# Fitting an antibody to acyl carrier protein

How do you grip a surface that is both acidic and oily? Carboxylates want water or a polar partner, while the hydrocarbon side chains between them favor burial. That is the problem posed by this site on acyl carrier protein from Enterobacteriaceae. Nothing here is measured experimentally: structures and binding effects alike are computational predictions.

Here is the target: MRKIEQNVVGTVNNIIAQALCCDIEQVTKDKDMYYDLLADSLAMIDIFVALEQTYSIAYTEEDITKIERVEDIYHFVNVHI

Here is our starting antibody Fv: VH: QVQLVQSGAEVKKPGSSVKVSCKASGGTLSRSAVSWVRQAPGQGLEWMGWIKPSYDRTNYAQKFQGRVIITADESSNTAYMELNSLKSEDTAVYYCAKDAYIEIGGLPLLEPGIPAIWGQGTMVTVSS VL: DIVLTQTPLSLPVSLGDQASISCRSSQSLLDRNGRSYLHWYLQKPGQSPKLLIYKVSNRFSGVPDRFSGSGSGTDFTLKISRVEAEDLGVYFCSQTQNGTQHTFGAGTKLELK

Folding the sequences together gives this model.
């Protein structure tokens, strides 16, 4: 399993904080996207669209439905860049 | 297609405890919260707390803090609610309910905090 | 805690009537994204609650389009355009706004005159 790059963490956290209108300090790897950060289904789509635009990558239905915690997004990005 | 089946009715004495089970079938318990809600006879609904089974995270309503324990066993696909130090005021039907997925653009996405799949309820009667 | 106040507590109707149920929140239900986590349930006698409307105005799967929800901030409304026999029961509003505190209104009983 590849190690997560530090700049991936920072960039993903900014994307999450902007989409959820929350303070970036709240975005830590172990936070649940839904139950800690209060993302809903539309916010999750917005995040993945932003990731596609930022990293020039694509996601599938399975990729988004597997996400529970912030670190799952780090791993998704790391695998696809 | 997920269904929640709860354990049977119980009659308890004051001061005792009850543990109600909630087994999921047709899907996994683990990825969304399971809430416990009770309803005293002829009364409204009262939220007790929830658990996110994937990593055993719980939140309890302040009224029940210290008396309720909500747990989940992923291997048996079952959530539990234990209520201690029972009083006659705890006589109620106890429901489990699971947040469900909503289809958006063909994607089944989680809508957190919105219980949509409910168990059949478990009557708990507390009497001397 | 956020208190939800429903009015009326009892709503007698004839089949085919339009019905309107109000839910008022003690605090604004509006997050930083403009989302309101206000939901509506129907409970028929002897049954578990069933989700009708989530996040103010979204019908849950299988809910007929005669049900509609509206409102913002502190004032929310459920409407039924033409009441059918299967619609009779107790309606609850519910809020899950901050994720860690859930509350219900006291209920509105929709019943035949």
């Amino acid at each position: 399993m590849r190690k997560i790059e530090q700049n991936v963490v920072g960039t993903v956290n900014n994307i999450i904080a902007q989409a959820l209108c929350c303070d970036i300090e709240q975005v830590t790897k172990d936070k649940d996207m839904y139950y800690d950060l209060l993302a809903d289904s539309l916010a999750m789509i917005d995040i993945f669209v932003a990731l596609e635009q930022t990293y020039s990558i694509a996601y599938t239905e399975e990729d988004i439905t597997k996400i529970e915690r912030v670190e799952d997004i780090y791993h998704f990005v790391n695998v696809h860049i | 297609q997920v269904q929640l089946v709860q354990s049977g009715a119980e009659v308890k004495k004051p001061g005792s405890s009850v543990k109600v089970s909630c087994k999921a079938s047709g899907g996994t318990l683990s990825r969304s919260a399971v809430s416990w809600v009770r309803q005293a006879p002829g009364q409204g609904l009262e939220w007790m707390g929830w658990i996110k089974p994937s990593y055993d995270r719980t939140n309890y309503a302040q009224k029940f803090q210290g008396r309720v324990i909500i747990t989940a066993d992923e291997s048996s696909n079952t959530a539990y609610m234990e209520l201690n130090s029972l009083k006659s005021e705890d006589t109620a039907v106890y429901y489990c309910a699971k947040d469900a997925y909503i289809e958006i653009g063909g994607l089944p996405l989680l809508e957190p905090g919105i219980p949509a799949i409910w168990g059949q309820g478990t009557m708990v009667t507390v009497s001397s | 805690d956020i208190v939800l106040t429903q009015t009326p507590l009892s709503l007698p109707v004839s089949l085919g009537d339009q019905a309107s149920i109000s839910c008022r929140s003690s605090q604004s239900l509006l997050d930083r994204n403009g989302r309101s986590y206000l939901h509506w349930y129907l409970q028929k006698p002897g049954q578990s609650p069933k989700l009708l409307i989530y996040k103010v105005s979204n019908r849950f799967s299988g809910v007929p389009d005669r049900f509609s929800g509206s409102g913002s901030g502190t004032d929310f409304t459920l409407k039924i355009s033409r009441v059918e026999a299967e619609d009779l029961g107790v309606y609850f509003c519910s809020q899950t706004q901050n994720g860690t505190q859930h509350t219900f209104g006291a209920g509105t009983k929709l019943e035949l005159k």

Numbering runs sequentially along each chain. HC and LC mark the antibody's heavy and light chains, and residues without either label belong to the target. Each variant is built on the best design so far, which we call the baseline.

## HC G113F

We begin in CDR-H3, where HC G113 only grazes target Y35. Where HC G113F is made, the binder's predicted affinity climbs sharply.

The new ring lies against Y35 and L38, and HC R31 gains contact with K66. Phenylalanine probably buries hydrophobic surface that glycine leaves uncovered. This becomes our baseline.

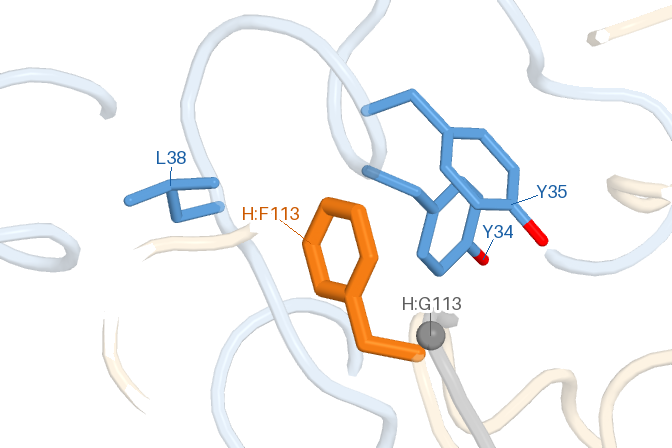
HC G113F is shown near target Y34, Y35 and L38, with the old side chain in gray, the new in orange and target residues in blue. Throughout, dashed lines are the polar contacts of just the one model drawn; some don't hold up in repeat predictions, and the text doesn't count them.

## HC D99Y

HC D99, also in CDR-H3, hydrogen-bonds to target Y35. When introduced into this binder, HC D99Y severely impairs predicted binding.

Tyrosine touches Y35 without that bond, and HC R31 loses its hold on K66 and E68. A compact acceptor apparently serves better here than another ring. We keep aspartate.

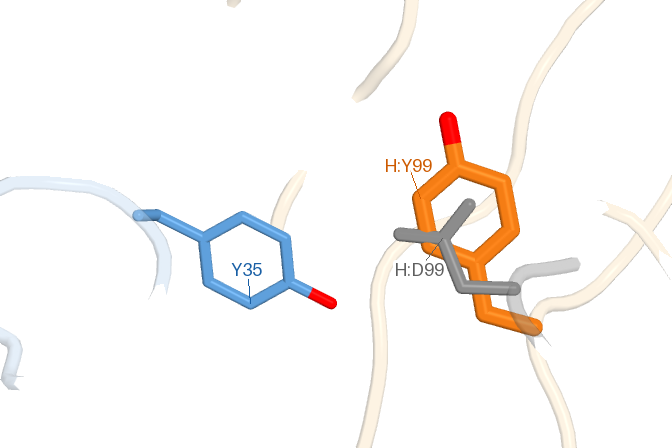
HC D99Y is shown with target Y35.

## HC G106A

HC G106 in CDR-H3 brushes target E61. We assess HC G106A, and the binder is predicted to perform like the baseline.

The backbones of HC A106 and HC L107 now hydrogen-bond to E61, while HC R31 leaves K66. These changes may cancel, and the baseline stands.

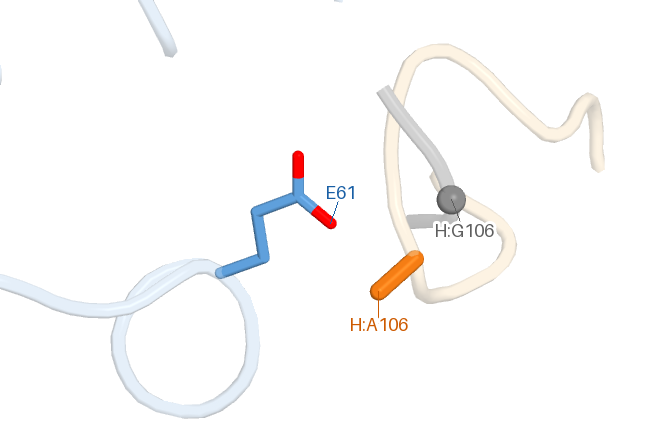
HC G106A is shown with target E61.

## HC L110N/F113E

In CDR-H3, HC L110 rests against target Y34 and Y35, and HC F113 against Y35 and L38. With HC L110N/F113E, predicted affinity plunges.

The modelled complex is too uncertain to read contacts from. Putting polar groups against a hydrophobic patch is a plausible cause, but we cannot separate the swaps. Neither is kept.

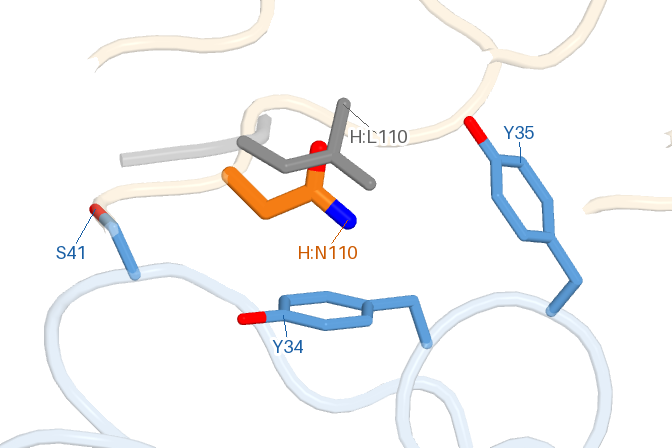
HC L110N is shown near target Y34, Y35 and S41, with the variant laid onto the earlier design's pose.

## HC P108Y

HC P108, in the middle of CDR-H3, makes only glancing contact with target T65 in the baseline. Introducing HC P108Y improves predicted binding.

The backbone of HC Y108 hydrogen-bonds to E61, and HC L107 reaches I45, though HC R31 loses contact with E68. Proline has no amide hydrogen to donate, so the gain may owe more to removing proline than to adding a ring. We carry this swap forward.

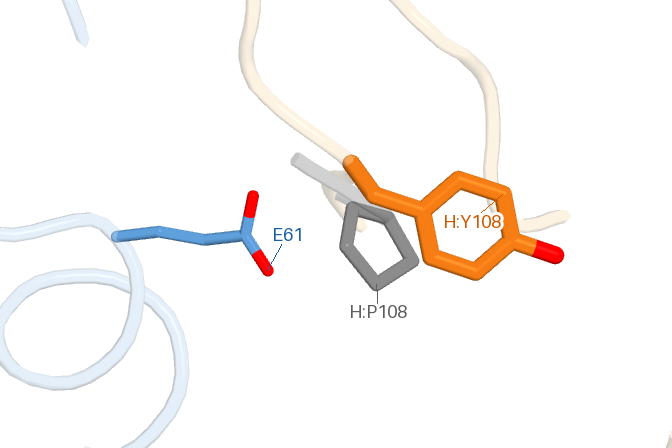
HC P108Y is shown with target E61.

## HC S30N/I114V

HC S30 in CDR-H1 skims target E68, while HC I114 in CDR-H3 has no consistent target partner. We assess HC S30N/I114V, and the binder is predicted to outperform the baseline.

Asparagine still only skims E68, and valine finds no steady partner either. The contacts do not explain the gain, and neither swap can claim it alone. Both join the baseline.

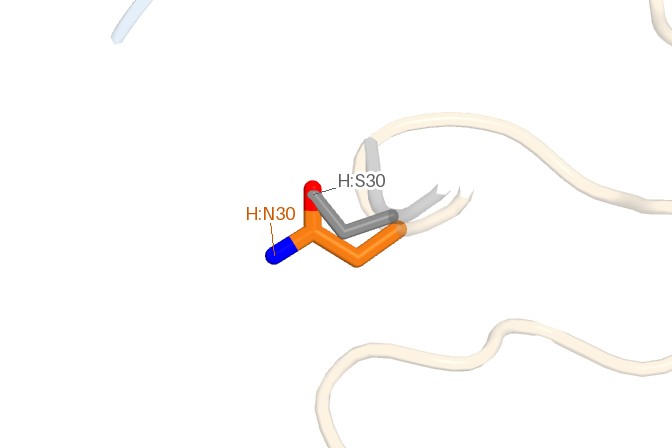
HC S30N is shown, with no target residue close enough to be drawn.

## HC L107V/LC Y37E

HC L107 in CDR-H3 sits against target I45 and E61, and LC Y37 in CDR-L1 is just within reach of D40. Where HC L107V/LC Y37E is made, predicted affinity falls.

Valine contacts E61, E62 and T65 but misses I45, and the glutamate has no steady contact. LC N98 meets L38, but the bonds from HC Y108 to E61 and LC R35 to L38 disappear. Shorter hydrophobic reach or added negative charge near D40 could be responsible. We keep neither.

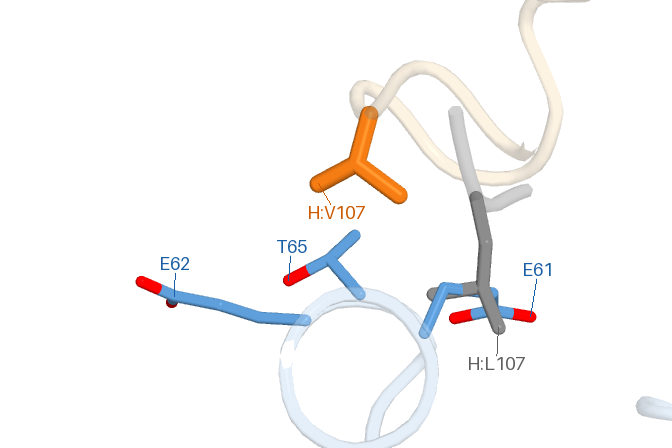
HC L107V is shown near target E61, E62 and T65, with the old binder laid onto the new pose.

## HC L109G

HC L109 in CDR-H3 nestles among target S41, I45 and I64, all in helices. HC L109G greatly impairs predicted binding.

Glycine retains only a faint touch on S41. Farther away, HC W50, LC R32 and LC R35 lose packing against Y35, C21 and D40, respectively. That suggests the leucine helps seat the whole antibody, and it stays.

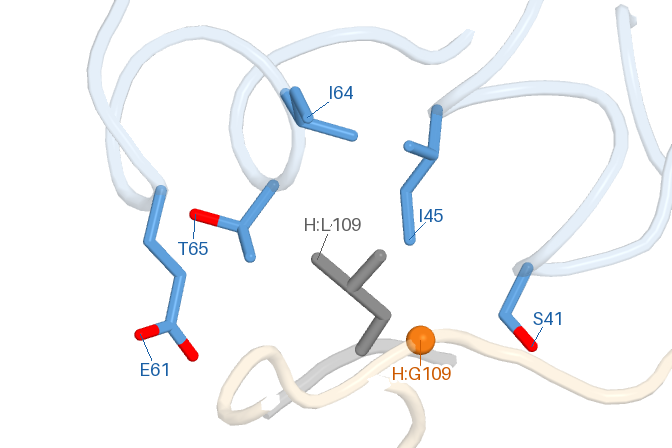
HC L109G is shown with target S41, I45, E61, I64 and T65.

## HC F113M/LC R32W

HC F113 covers target Y35 and L38, while LC R32 in CDR-L1 lies along C21 and hydrogen-bonds to its backbone. We assess HC F113M/LC R32W, and the binder is predicted to underperform the baseline by a wide margin.

Methionine holds no steady contact. Tryptophan turns up on a different patch, hydrogen-bonding to D63 and touching K66, I67, D72 and F76. The binding pose appears to have shifted, so these contacts are not simply additions. Either swap could be the cause, and both are dropped.

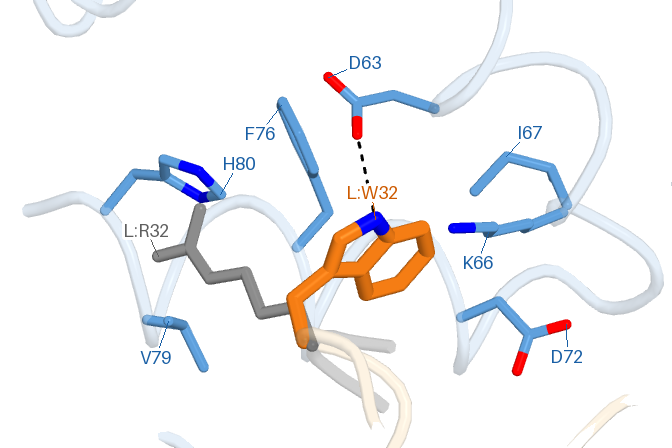
LC R32W is shown near target D63, K66, I67, D72, F76, V79 and H80, with the old binder laid onto the new pose.

## HC E111R

HC E111 in CDR-H3 hydrogen-bonds to the side chain and backbone of target S41, while sitting near the like charge of D40. Where HC E111R is made, predicted affinity drops steeply.

No reliable pose emerges. Arginine might seem a natural partner for D40, but it cannot replace glutamate as a hydrogen-bond acceptor for S41, which may matter more. Glutamate stays.

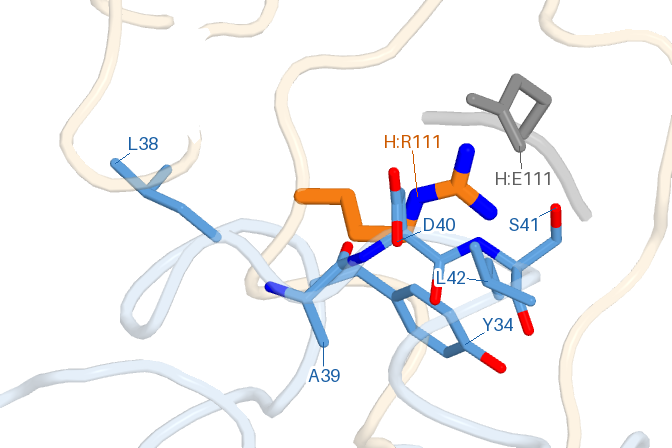
HC E111R is shown near target Y34, L38, A39, D40, S41 and L42, with the variant laid onto the earlier design's pose.

## HC E111T

We start again from the glutamate bonded to target S41. When introduced, HC E111T strongly impairs predicted binding.

Threonine hardly reaches S41. The HC L110 backbone picks up a bond to that serine, but HC W50, HC P112 and LC R32 all lose packing contacts. A short hydroxyl side chain seems a poor substitute for the longer carboxylate. The baseline holds.

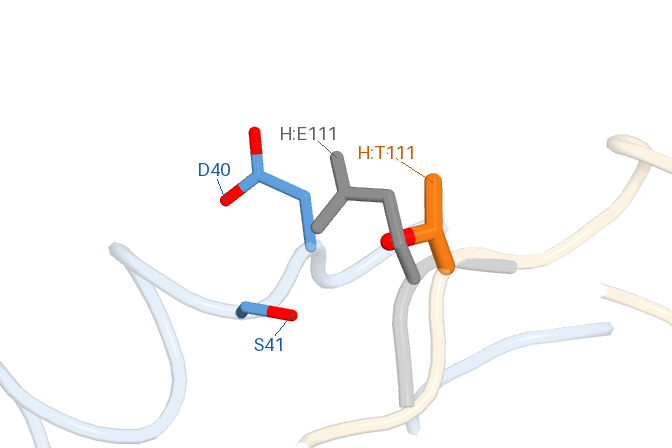
HC E111T is shown with target D40 and S41.

## HC K52V/Y108L

HC K52 in CDR-H2 forms salt bridges with target D32 and E68 and leans on Y35. HC Y108 bonds to E61 through its backbone. We assess HC K52V/Y108L, and the binder is predicted to underperform the baseline.

Leucine preserves the backbone bond. Valine still touches Y35, but the salt bridges vanish, as does the HC S54 bond to E68. A new bridge from LC R32 to D23 does not rescue the pair. Losing lysine's charge is the likelier cause, though it is not isolated. Neither swap is kept.

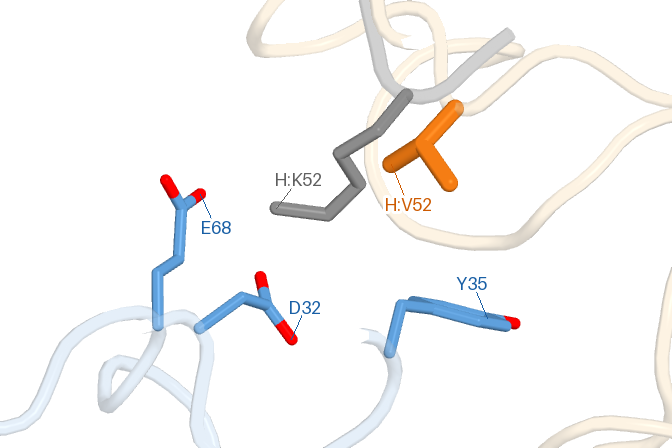
HC K52V is shown with target D32, Y35 and E68.

## HC F113W

We return to the phenylalanine spanning target Y35 and L38. With HC F113W, predicted affinity declines.

Tryptophan keeps Y35 but loses L38, and HC W50 also parts from Y35. The larger ring probably fits this space less well, so we retain phenylalanine.

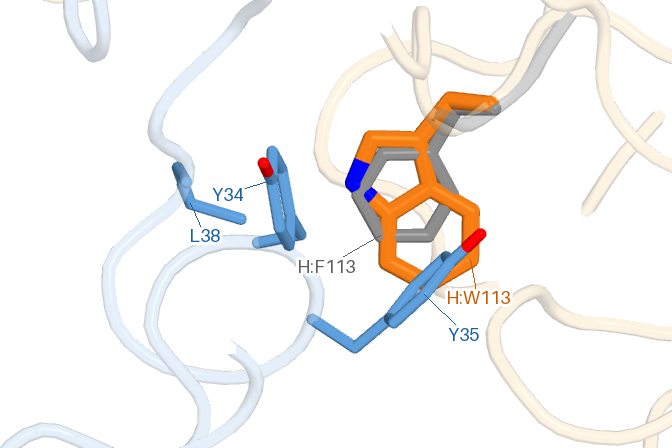
HC F113W is shown with target Y34, Y35 and L38.

## HC E111L

Once more we take HC E111, bonded to target S41 and close to D40. Introducing HC E111L impairs predicted binding.

Leucine makes no lasting contact. HC I104 moves from I45 to S41, the HC L110 backbone bonds to S41, and HC P112 leaves D40. The penalty is milder than with arginine or threonine, but all of them give up glutamate's bonds to S41, the likely shared cost. We keep glutamate.

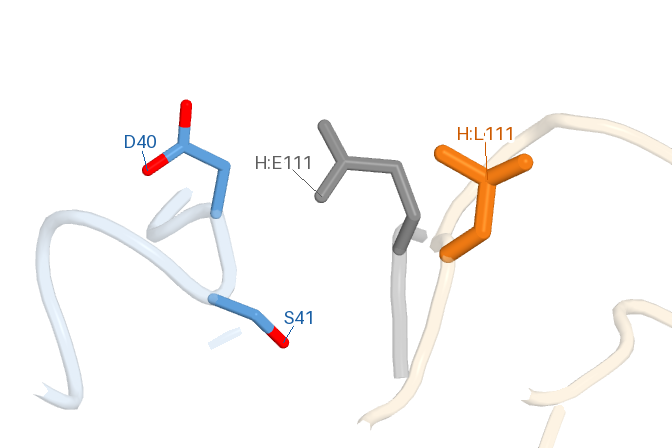
HC E111L is shown with target D40 and S41.

## HC L110M/LC R35Y

HC L110 lies against target Y34 and Y35. LC R35 in CDR-L1 forms a salt bridge with D40 and hydrogen-bonds to the L38 backbone. We assess HC L110M/LC R35Y, and the binder is predicted to fall far below the baseline.

Methionine maintains contact with both target tyrosines, whereas LC Y35 merely brushes D40 and L42. That points toward the lost arginine interactions, although the pair cannot prove it. Both swaps are discarded.

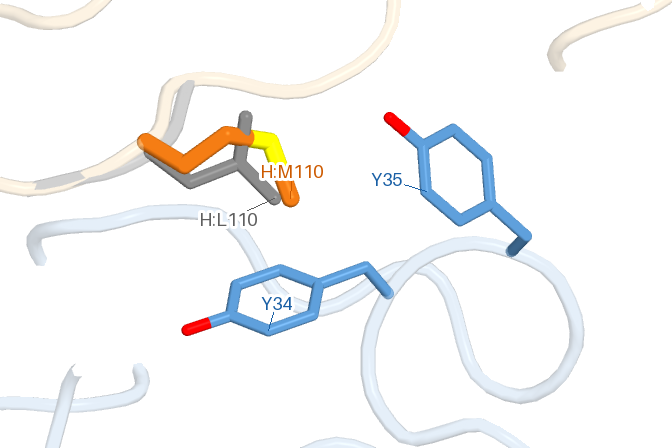
HC L110M is shown with target Y34 and Y35.

## HC I102H

HC I102 in CDR-H3 touches target S41 only lightly. Where HC I102H is made, predicted affinity falls sharply.

Histidine gains a hydrogen bond to S41, but HC E111 loses its bond to that residue's backbone. The newcomer may be disturbing a better arrangement. Isoleucine stays.

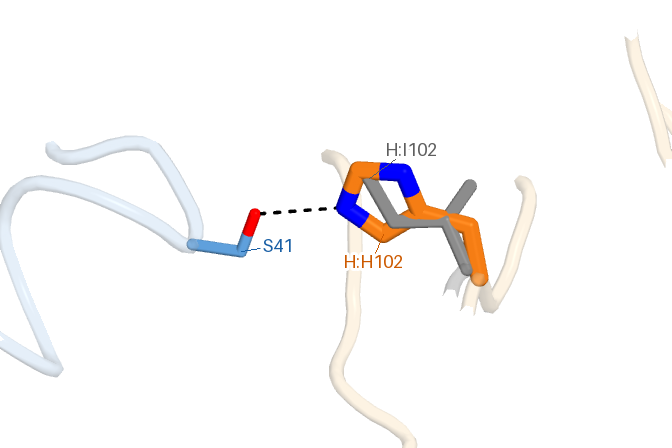
HC I102H is shown with target S41.

## The resulting design

The best design carries HC S30N/P108Y/G113F/I114V. It is predicted to bind far better than the starting antibody, and its interface is modelled with confidence.

Here is its sequence: VH: QVQLVQSGAEVKKPGSSVKVSCKASGGTLNRSAVSWVRQAPGQGLEWMGWIKPSYDRTNYAQKFQGRVIITADESSNTAYMELNSLKSEDTAVYYCAKDAYIEIGGLYLLEPFVPAIWGQGTMVTVSS VL: DIVLTQTPLSLPVSLGDQASISCRSSQSLLDRNGRSYLHWYLQKPGQSPKLLIYKVSNRFSGVPDRFSGSGSGTDFTLKISRVEAEDLGVYFCSQTQNGTQHTFGAGTKLELK

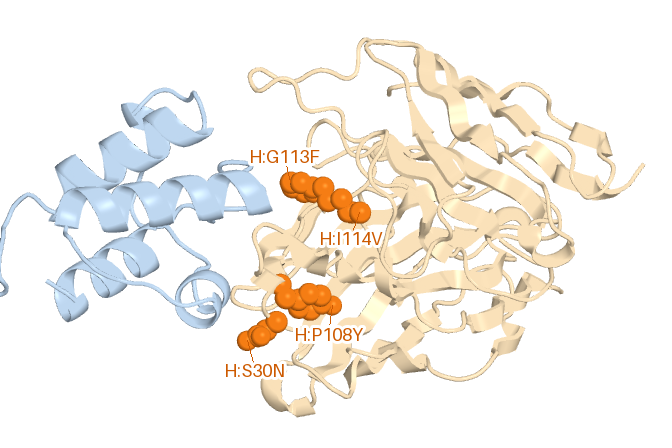
The whole final complex is shown with the target in pale blue, the binder in pale orange and side chains that differ from the start as orange spheres.

## What this target wants

The predictions favor fitted hydrophobic side chains in CDR-H3. Phenylalanine at HC 113 covers target Y35 and L38, with HC L110 against Y34 and Y35. Leucine at HC 109 reaches I45 and I64, with HC L107 also meeting I45.

Around that core, they favor specific polar partners: HC D99 for Y35, HC E111 for S41, and a backbone at HC 108 that can donate a hydrogen bond to E61. Positive charges at HC K52 and LC R35 meet the target's acids, though the evidence for each comes from paired swaps.

They disfavor removing the side chain at HC 109, enlarging the ring at HC 113, and placing tyrosine at HC 99 or histidine at HC 102. They also warn against judging by charge alone: even beside target D40, glutamate at HC 111 is predicted to bind better than every replacement tried.